The target is a Mor transcription activator domain-containing protein from Caldovatus sediminis, possibly just one domain of it. The site lies mainly on helices, with some neighbouring strand and loop, and the binder is a 120-residue nanobody.

Target sequence: MVEIPPPAELSRLAALIGGEATLRLIEAHGGTRIFVPARPNQGHPLARTIGLEAARALAAEWGSTWLKVPLCRHWRVRVYRARGESYKAIARRLGMDESGVWRILHAARMTGEARQTDLFSET

Starting nanobody: QVQLQESGGGLVQPGGSLRLSCAASGSILSLYSVGWYRQDPGKGRELVALILRVGNTYYAGSVKGRFTISRDNAKNTVYLEMSSLKPEDTAVYYCNAGRLLIRSAELDFWGQGTQVTVSS

This is the structural model for those sequences.
């Protein structure tokens, strides 16, 4: 599912919990903030969203604080398009018009922006 | 508020080694996740090594097994040990410290960069 590498602003988050869990967090809470408890359990909404192991990793690094979750429309547009969703479906899903979807996809093809490769834990 | 100073760059032959240092002032660096980024002219910055506040480390595939990031709290410094250097490792290397898992221009701090050149 990590067909499109996450943007650089999500690099620490994606390193910690992986691209899939990062996407789930953005989908569930993008544009809002969430409280990261010091010791999440399986019943906590965060753990239900990204899984208990990922929630515990997040808590160890960022616990007892609020995390402002970005919307990341540019990344999500590219991910959904790579999964075969139409411009119309993407626009409806993200609450934007089709021309906005087109501009994101067209601009990404025209930029020479460096891609962030997957990160691998050594330990 | 946090000021970062990179050092340790230079010219090295392929297969050689360098150690980059990122020394901090104005705050305790162990309160931050710290990354080493590199940048070719005209391109964006690539994260090559990351050490989280809790000590976990992560590496880009192109440098895994050759680079090691570490933290010395007593010296308020983060290191990047680079070995088996290749010409493609040539870049300006930047240290970045951030308190958030999601990078923020207001809450992230960058050093000025140090040049690493691996001659062919």

Numbering runs sequentially along each chain and follows no antibody scheme. All structures and outcomes here are computed predictions, not laboratory measurements. Each round makes swaps in the binder and is compared with the parent sequence, the best design so far.

Round 1. If we introduced L52D/I102F, should we expect the binder to improve? In CDR2, L52 rests on target L16 and E61; in CDR3, I102 lies against target L10, L13, L67 and P70.

Result: No, expect a decline. No reliable pose emerges. Aspartate may be repelled by target E61, or phenylalanine may crowd the hydrophobic patch.

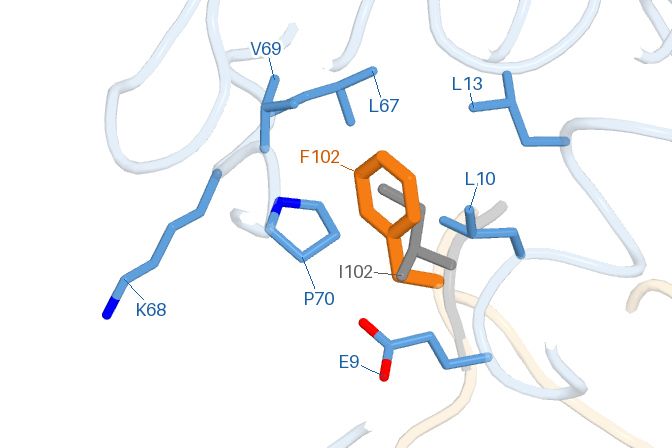
I102F beside target L10, L13, L67 and P70, with the old side chain gray, the new one orange and target residues blue. Dashes in these pictures mark polar contacts in a single prediction; the text follows the consensus of the predictions, so the two can differ.

Round 2. Is the predicted effect of N96Y/G98A on affinity positive, negative, or null? In CDR3, N96 hydrogen-bonds to target R12, which G98 only grazes.

Result: Negative. The binder's placement becomes uncertain. Tyrosine may be too large to keep asparagine's bond, though neither swap is tested alone.

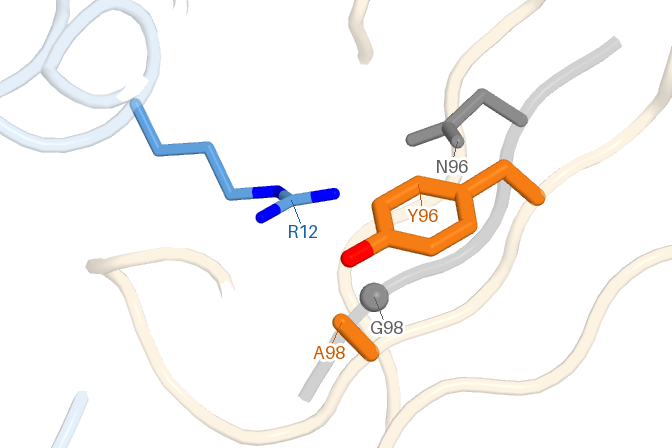
N96Y/G98A with target R12.

Round 3. How does Y58D/A97S look for binding? Y58 in CDR2 covers target A15, F120 and S121, while A97 in CDR3 brushes target R12.

Result: Poor; predicted binding deteriorates. Again no dependable pose appears. A charged aspartate plausibly suits this largely nonpolar surface badly, but A97S may contribute.

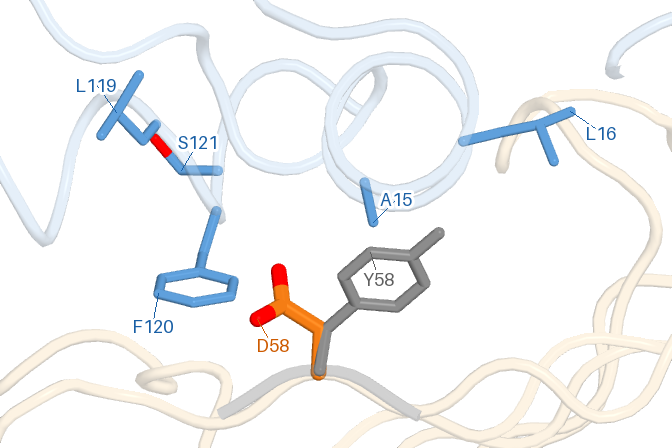
Y58D near target A15, L16, F120 and S121.

Round 4. Would Y59H/R99Y/I102S be considered an affinity-maturing change? Y59 in CDR2 pairs backbones with target F120 and touches E122. In CDR3, R99 skims target W62 and I102 occupies its hydrophobic patch.

Result: No, it erodes predicted affinity. With no trustworthy pose, the cause is unclear. Both replacements of I102 accompany declines, hinting that isoleucine's size and greasiness fit there.

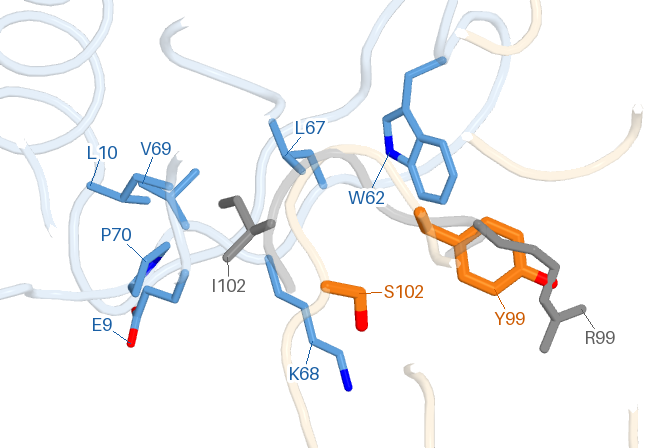
I102S and R99Y laid onto the earlier pose, near target L10, W62, L67 and P70.

Round 5. If we introduced Y58N/L101Y, should we expect tighter binding? Y58 covers target A15, F120 and S121. L101 in CDR3 nestles among target L13, L16, L58, E61 and W62, with a backbone bond to L13.

Result: No, expect weaker binding. The binder shifts: Y101 lies on target L67 and K68, bonding to the K68 backbone, and N58 retains only target A15. Binder Y59 and K64 release target F120. Tyrosine may be too big for leucine's pocket.

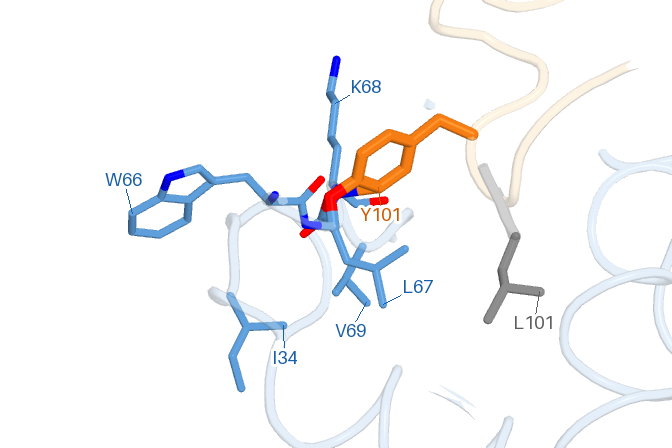
L101Y near target W66, L67 and K68, with the old binder laid onto the new pose.

Round 6. Is the modelled effect of V54R/L100G positive, negative, or null? V54 in CDR2 touches target A60, and its backbone bonds to E61. L100 in CDR3 leans on target W62.

Result: Positive, and this becomes the parent sequence. R54 bonds to the target A60 backbone and lies along E61, while the G100 backbone bonds to target R12. Binder R53 gains target W62, though binder S33 loses its R12 bond. Arginine may suit the acidic neighbour, and glycine may let the loop settle closer.

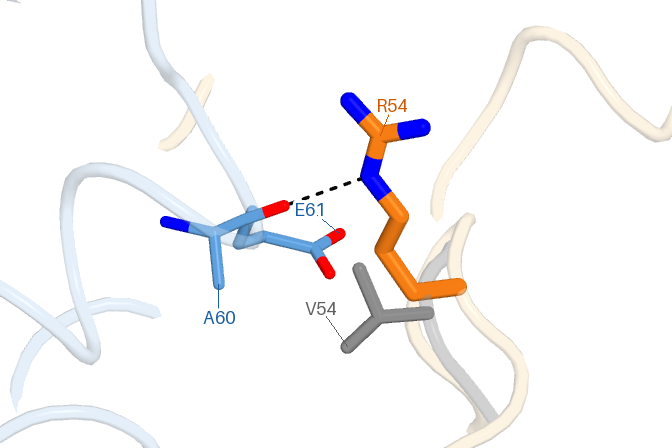
V54R with target A60 and E61.

Round 7. How does G98F/R99K/A105P look for binding? Within CDR3, G98 grazes target R12, R99 skims target W62, and A105 has no lasting contact.

Result: Poor; binding is predicted to weaken. F98 presses on target R12, the K99 backbone bonds to target W62, and P105 stays clear. Binder Y37 gains a bond to R12, but binder L50, R53 and L101 lose packing on target R12, W62 and L16, respectively. Those losses may outweigh the gains.

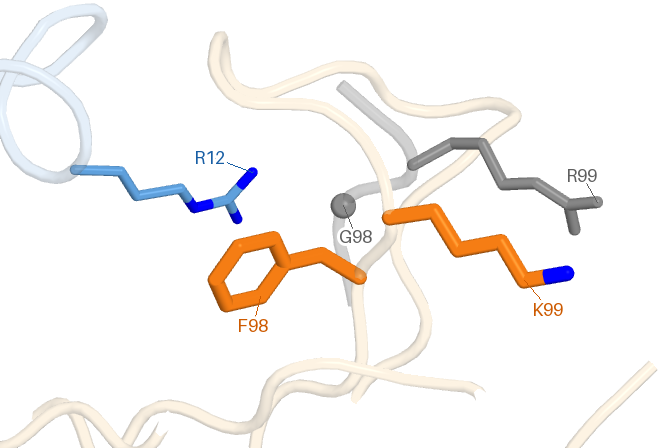
G98F/R99K with target R12.

Round 8. Would G98F/R99K, without the proline, count as affinity-maturing? Both original residues sit at the fringes of target R12 and W62, as before.

Result: No, computed affinity falls, so the decline does not need proline. F98 again meets target R12, while K99 hardly reaches W62. Binder R53 loses its salt bridge to target E61 and its W62 contact, and binder L101 leaves target L16. The swaps' separate effects remain unresolved.

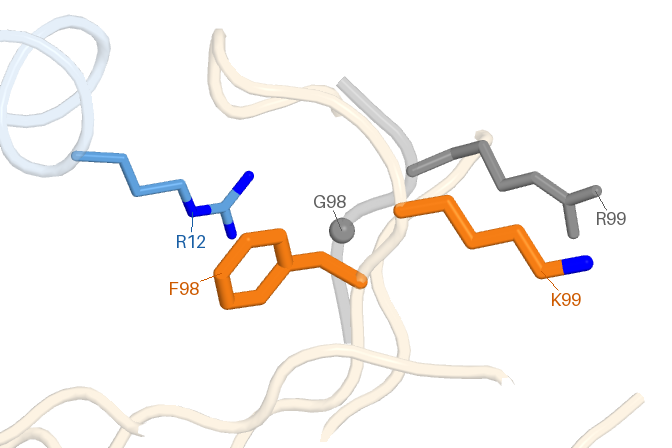
G98F/R99K beside target R12.

Round 9. If we introduced R99K/G100W, should we expect an improvement? R99 skims target W62, and the G100 backbone bonds to target R12.

Result: No, expect a decline. W100 keeps the bond and adds packing on target W62, which K99 still only brushes. The contacts do not explain the drop.

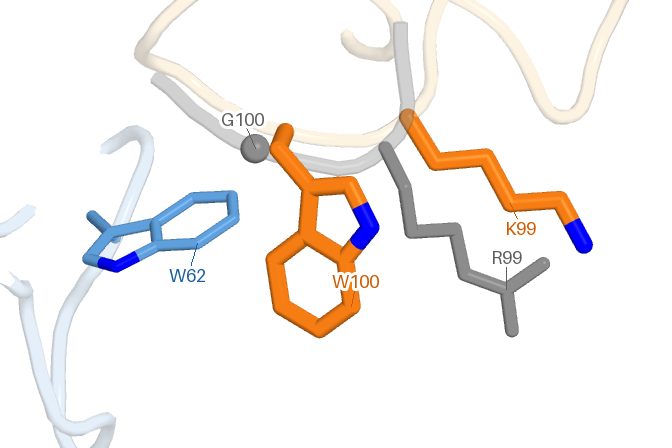
G100W/R99K with target W62.

Round 10. Is the predicted effect of G98F/R103P positive, negative, or null? G98 grazes target R12. R103 in CDR3 touches target A8 and E9, pairing backbones with E9.

Result: Positive, giving a new parent sequence. F98 lies on target R12, P103 rests on target E9 and R12, and the binder's R99 backbone bonds to target W62. Some contacts go, including binder I102 on target L10. Proline cannot donate a backbone hydrogen bond, but it may stiffen the loop and removes a positive charge near R12. Since F98 also appears in declining variants, its value seems to depend on its neighbours.

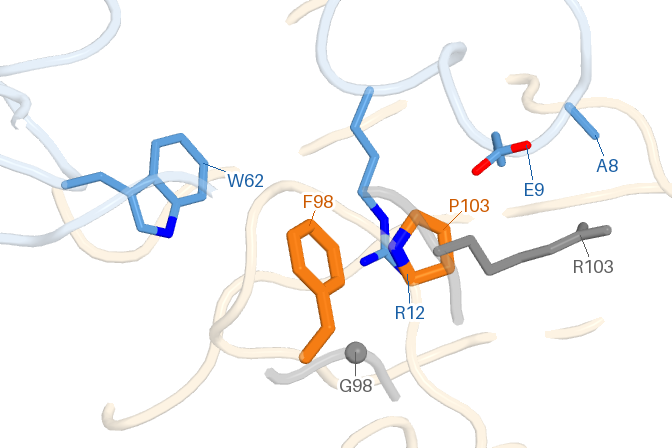
R103P/G98F with target A8, E9, R12 and W62.

Round 11. How does N56K/Y58L/L101I look for binding? N56 in CDR2 makes no lasting contact, Y58 now covers target A15 and L16, and L101 touches target R12, L13, W62 and L67.

Result: Promising; predicted binding improves, and all three swaps enter the parent sequence. K56 reaches target L16, binder L58 keeps target A15 and L16, and I101 trades target L67 for target L58. Binder R53 loses its bonds to target E61. A closer fit of aliphatic chains, including lysine's stem, may explain the gain, though no swap is isolated.

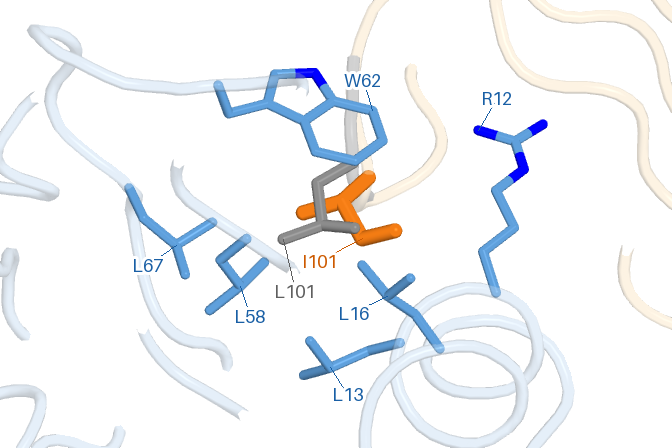
L101I among target R12, L13, L16, L58, W62 and L67.

Round 12. Would L52Y/F98L/R99N be considered affinity-maturing? L52 rests on target E61 and W62, F98 covers target R12, and the R99 backbone bonds to target W62.

Result: No, predicted affinity drops sharply. The pose moves, with Y52 bonding to the target R12 backbone and touching R12, L16 and E61. L98 keeps R12, but N99 loses the W62 bond. Binder K56 and L58 both leave target L16, perhaps displaced by the larger tyrosine.

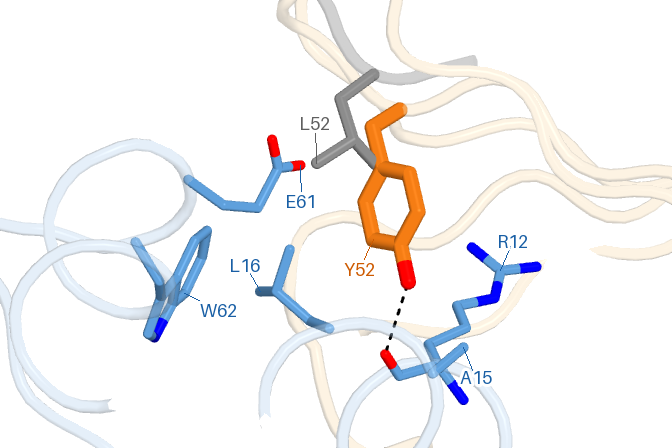
L52Y with target R12, A15, L16, E61 and W62.

Round 13. If we introduced R54Y/L58F, should we expect the binder to improve? R54 bonds to target A60 and E61, and binder L58 sits on target A15 and L16.

Result: No, expect a large decline. Y54 scarcely reaches A60 or E61. F58 adds target F120 and S121, but binder K56 loses target L16 and binder I101 loses target L58. Giving up arginine's bonds and charge is a plausible cost.

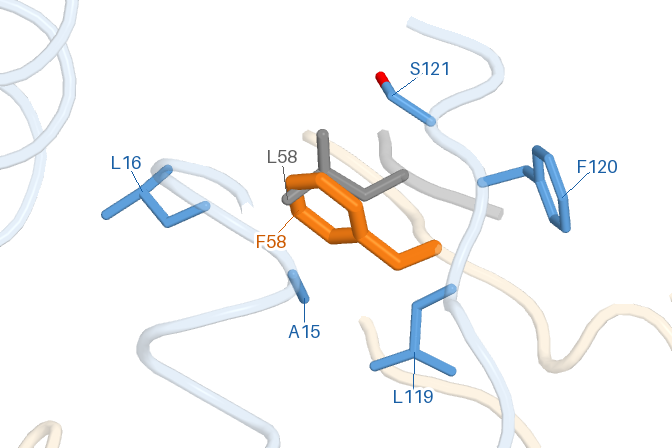
L58F near target A15, L16, F120 and S121.

Round 14. Is the modelled effect of F98Y/G100S/P103I positive, negative, or null? All three original residues engage target R12, and P103 also touches target E9.

Result: Strongly negative. Y98 adds target W62, S100 keeps the R12 bond, and I103 pairs backbones with target E9. Elsewhere, binder Y37 and R54 lose bonds to target R12 and E61, and binder K56 leaves target L16. Replacing glycine and proline may reshape CDR3 at the expense of the surrounding interface.

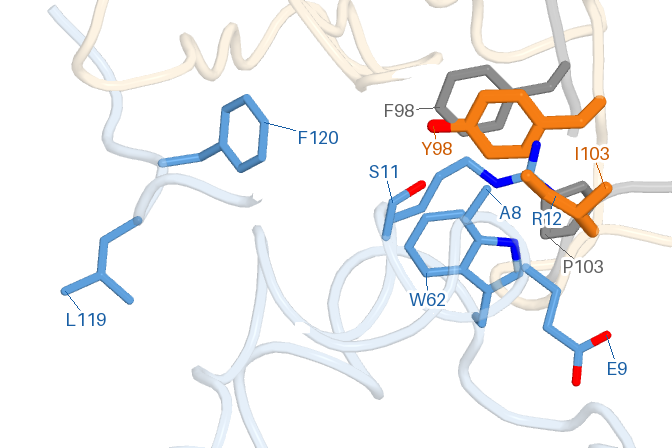
P103I/F98Y near target E9, R12 and W62.

Round 15. How does I101K/P103N look for binding? I101 sits among target R12, L13, L58 and W62, and P103 lies on target E9 and R12.

Result: Very poor; predicted binding deteriorates greatly. The binder relocates, leaving K101 near the like-charged target R33 and N103 just brushing target R33 and W66. Binder R54 loses its bonds to target A60 and E61. The largely hydrophobic pocket probably cannot accommodate lysine's charge.

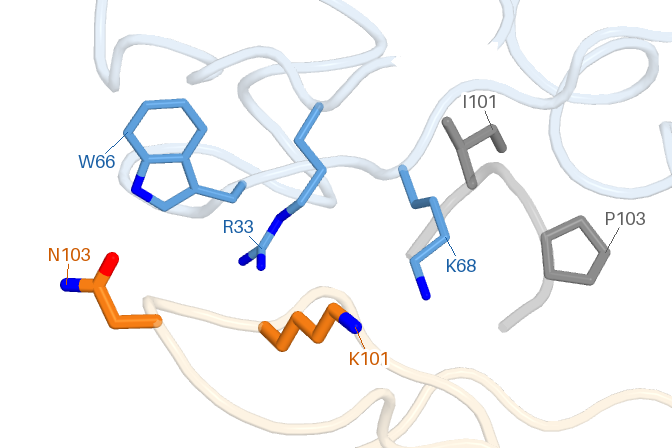
I101K/P103N near target R33, W66 and K68, with the old binder laid onto the new pose.

Round 16. Would R99K/E106D count as affinity-maturing? The R99 backbone bonds to target W62, while E106 in CDR3 has no persistent contact.

Result: No, predicted affinity stays about flat, and the parent sequence stands. K99 keeps the bond, which needs no particular side chain, and D106 stays clear. This cautions against blaming R99K alone for the earlier declines.

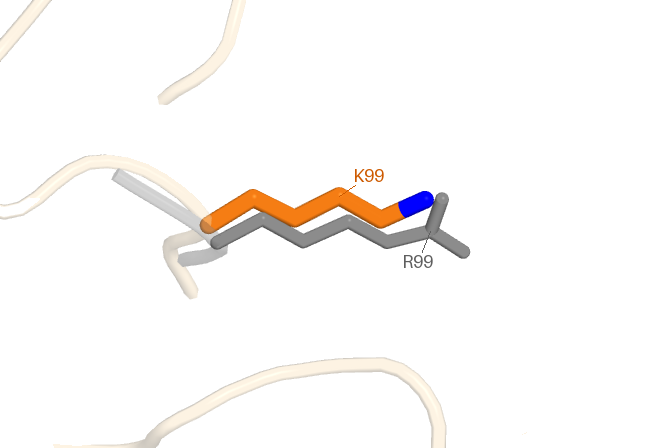
R99K, with no target residue close enough to draw.

Round 17. If we introduced I28S/S33N, should we expect an improvement? In CDR1, I28 makes no lasting contact and S33 now only grazes target E61.

Result: No, expect no meaningful change; neither swap is kept. S28 stays clear and N33 merely brushes target E61 and W62, so both positions seem peripheral.

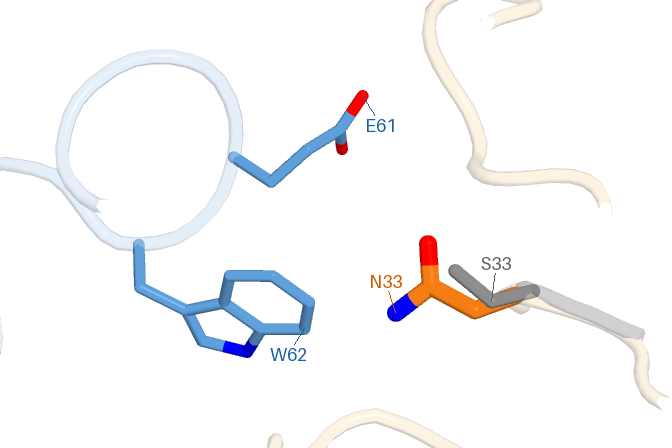
S33N with target E61 and W62.

The best design is the parent sequence from round 11, carrying V54R/N56K/Y58L/G98F/L100G/L101I/R103P. It is predicted to bind far better than the start, and its interface is modelled with confidence.

Final nanobody: QVQLQESGGGLVQPGGSLRLSCAASGSILSLYSVGWYRQDPGKGRELVALILRRGKTLYAGSVKGRFTISRDNAKNTVYLEMSSLKPEDTAVYYCNAFRGIIPSAELDFWGQGTQVTVSS

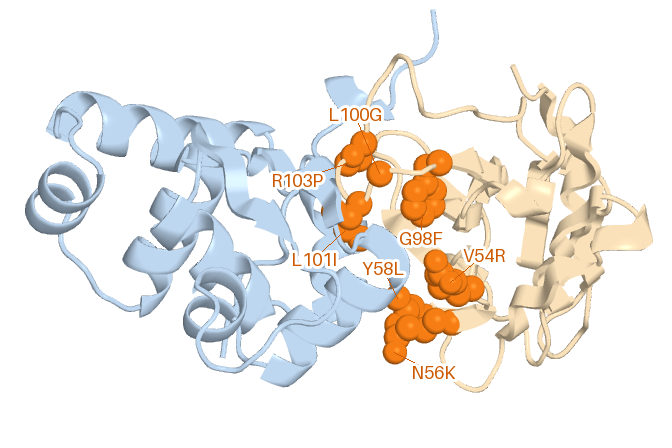
The final complex, with the target pale blue, the binder pale orange and side chains that differ from the start as orange spheres.

The predictions favor a binder that surrounds target R12. Binder D108 supplies a salt bridge, Y37, N96 and the G100 backbone supply hydrogen bonds, and L50, F98 and P103 supply nonpolar cover. Beside this, they favor a medium-sized aliphatic side chain at binder 101 for the pocket of target L13, L58 and W62, with isoleucine at binder 102 against target P70.

In CDR2, they favor leucine at 52 against target E61 and W62, arginine at 54 for target A60 and E61, and lysine at 56 with leucine at 58 over target L16. Because swaps come in groups, these preferences are inferences. They suggest avoiding charge or bulk at binder 52 and 101, tyrosine at 54 or 96, and replacements for I102, G100 or P103. Above all, they disfavor adding local contacts at the cost of the binder's hold on target R12, L16 and E61.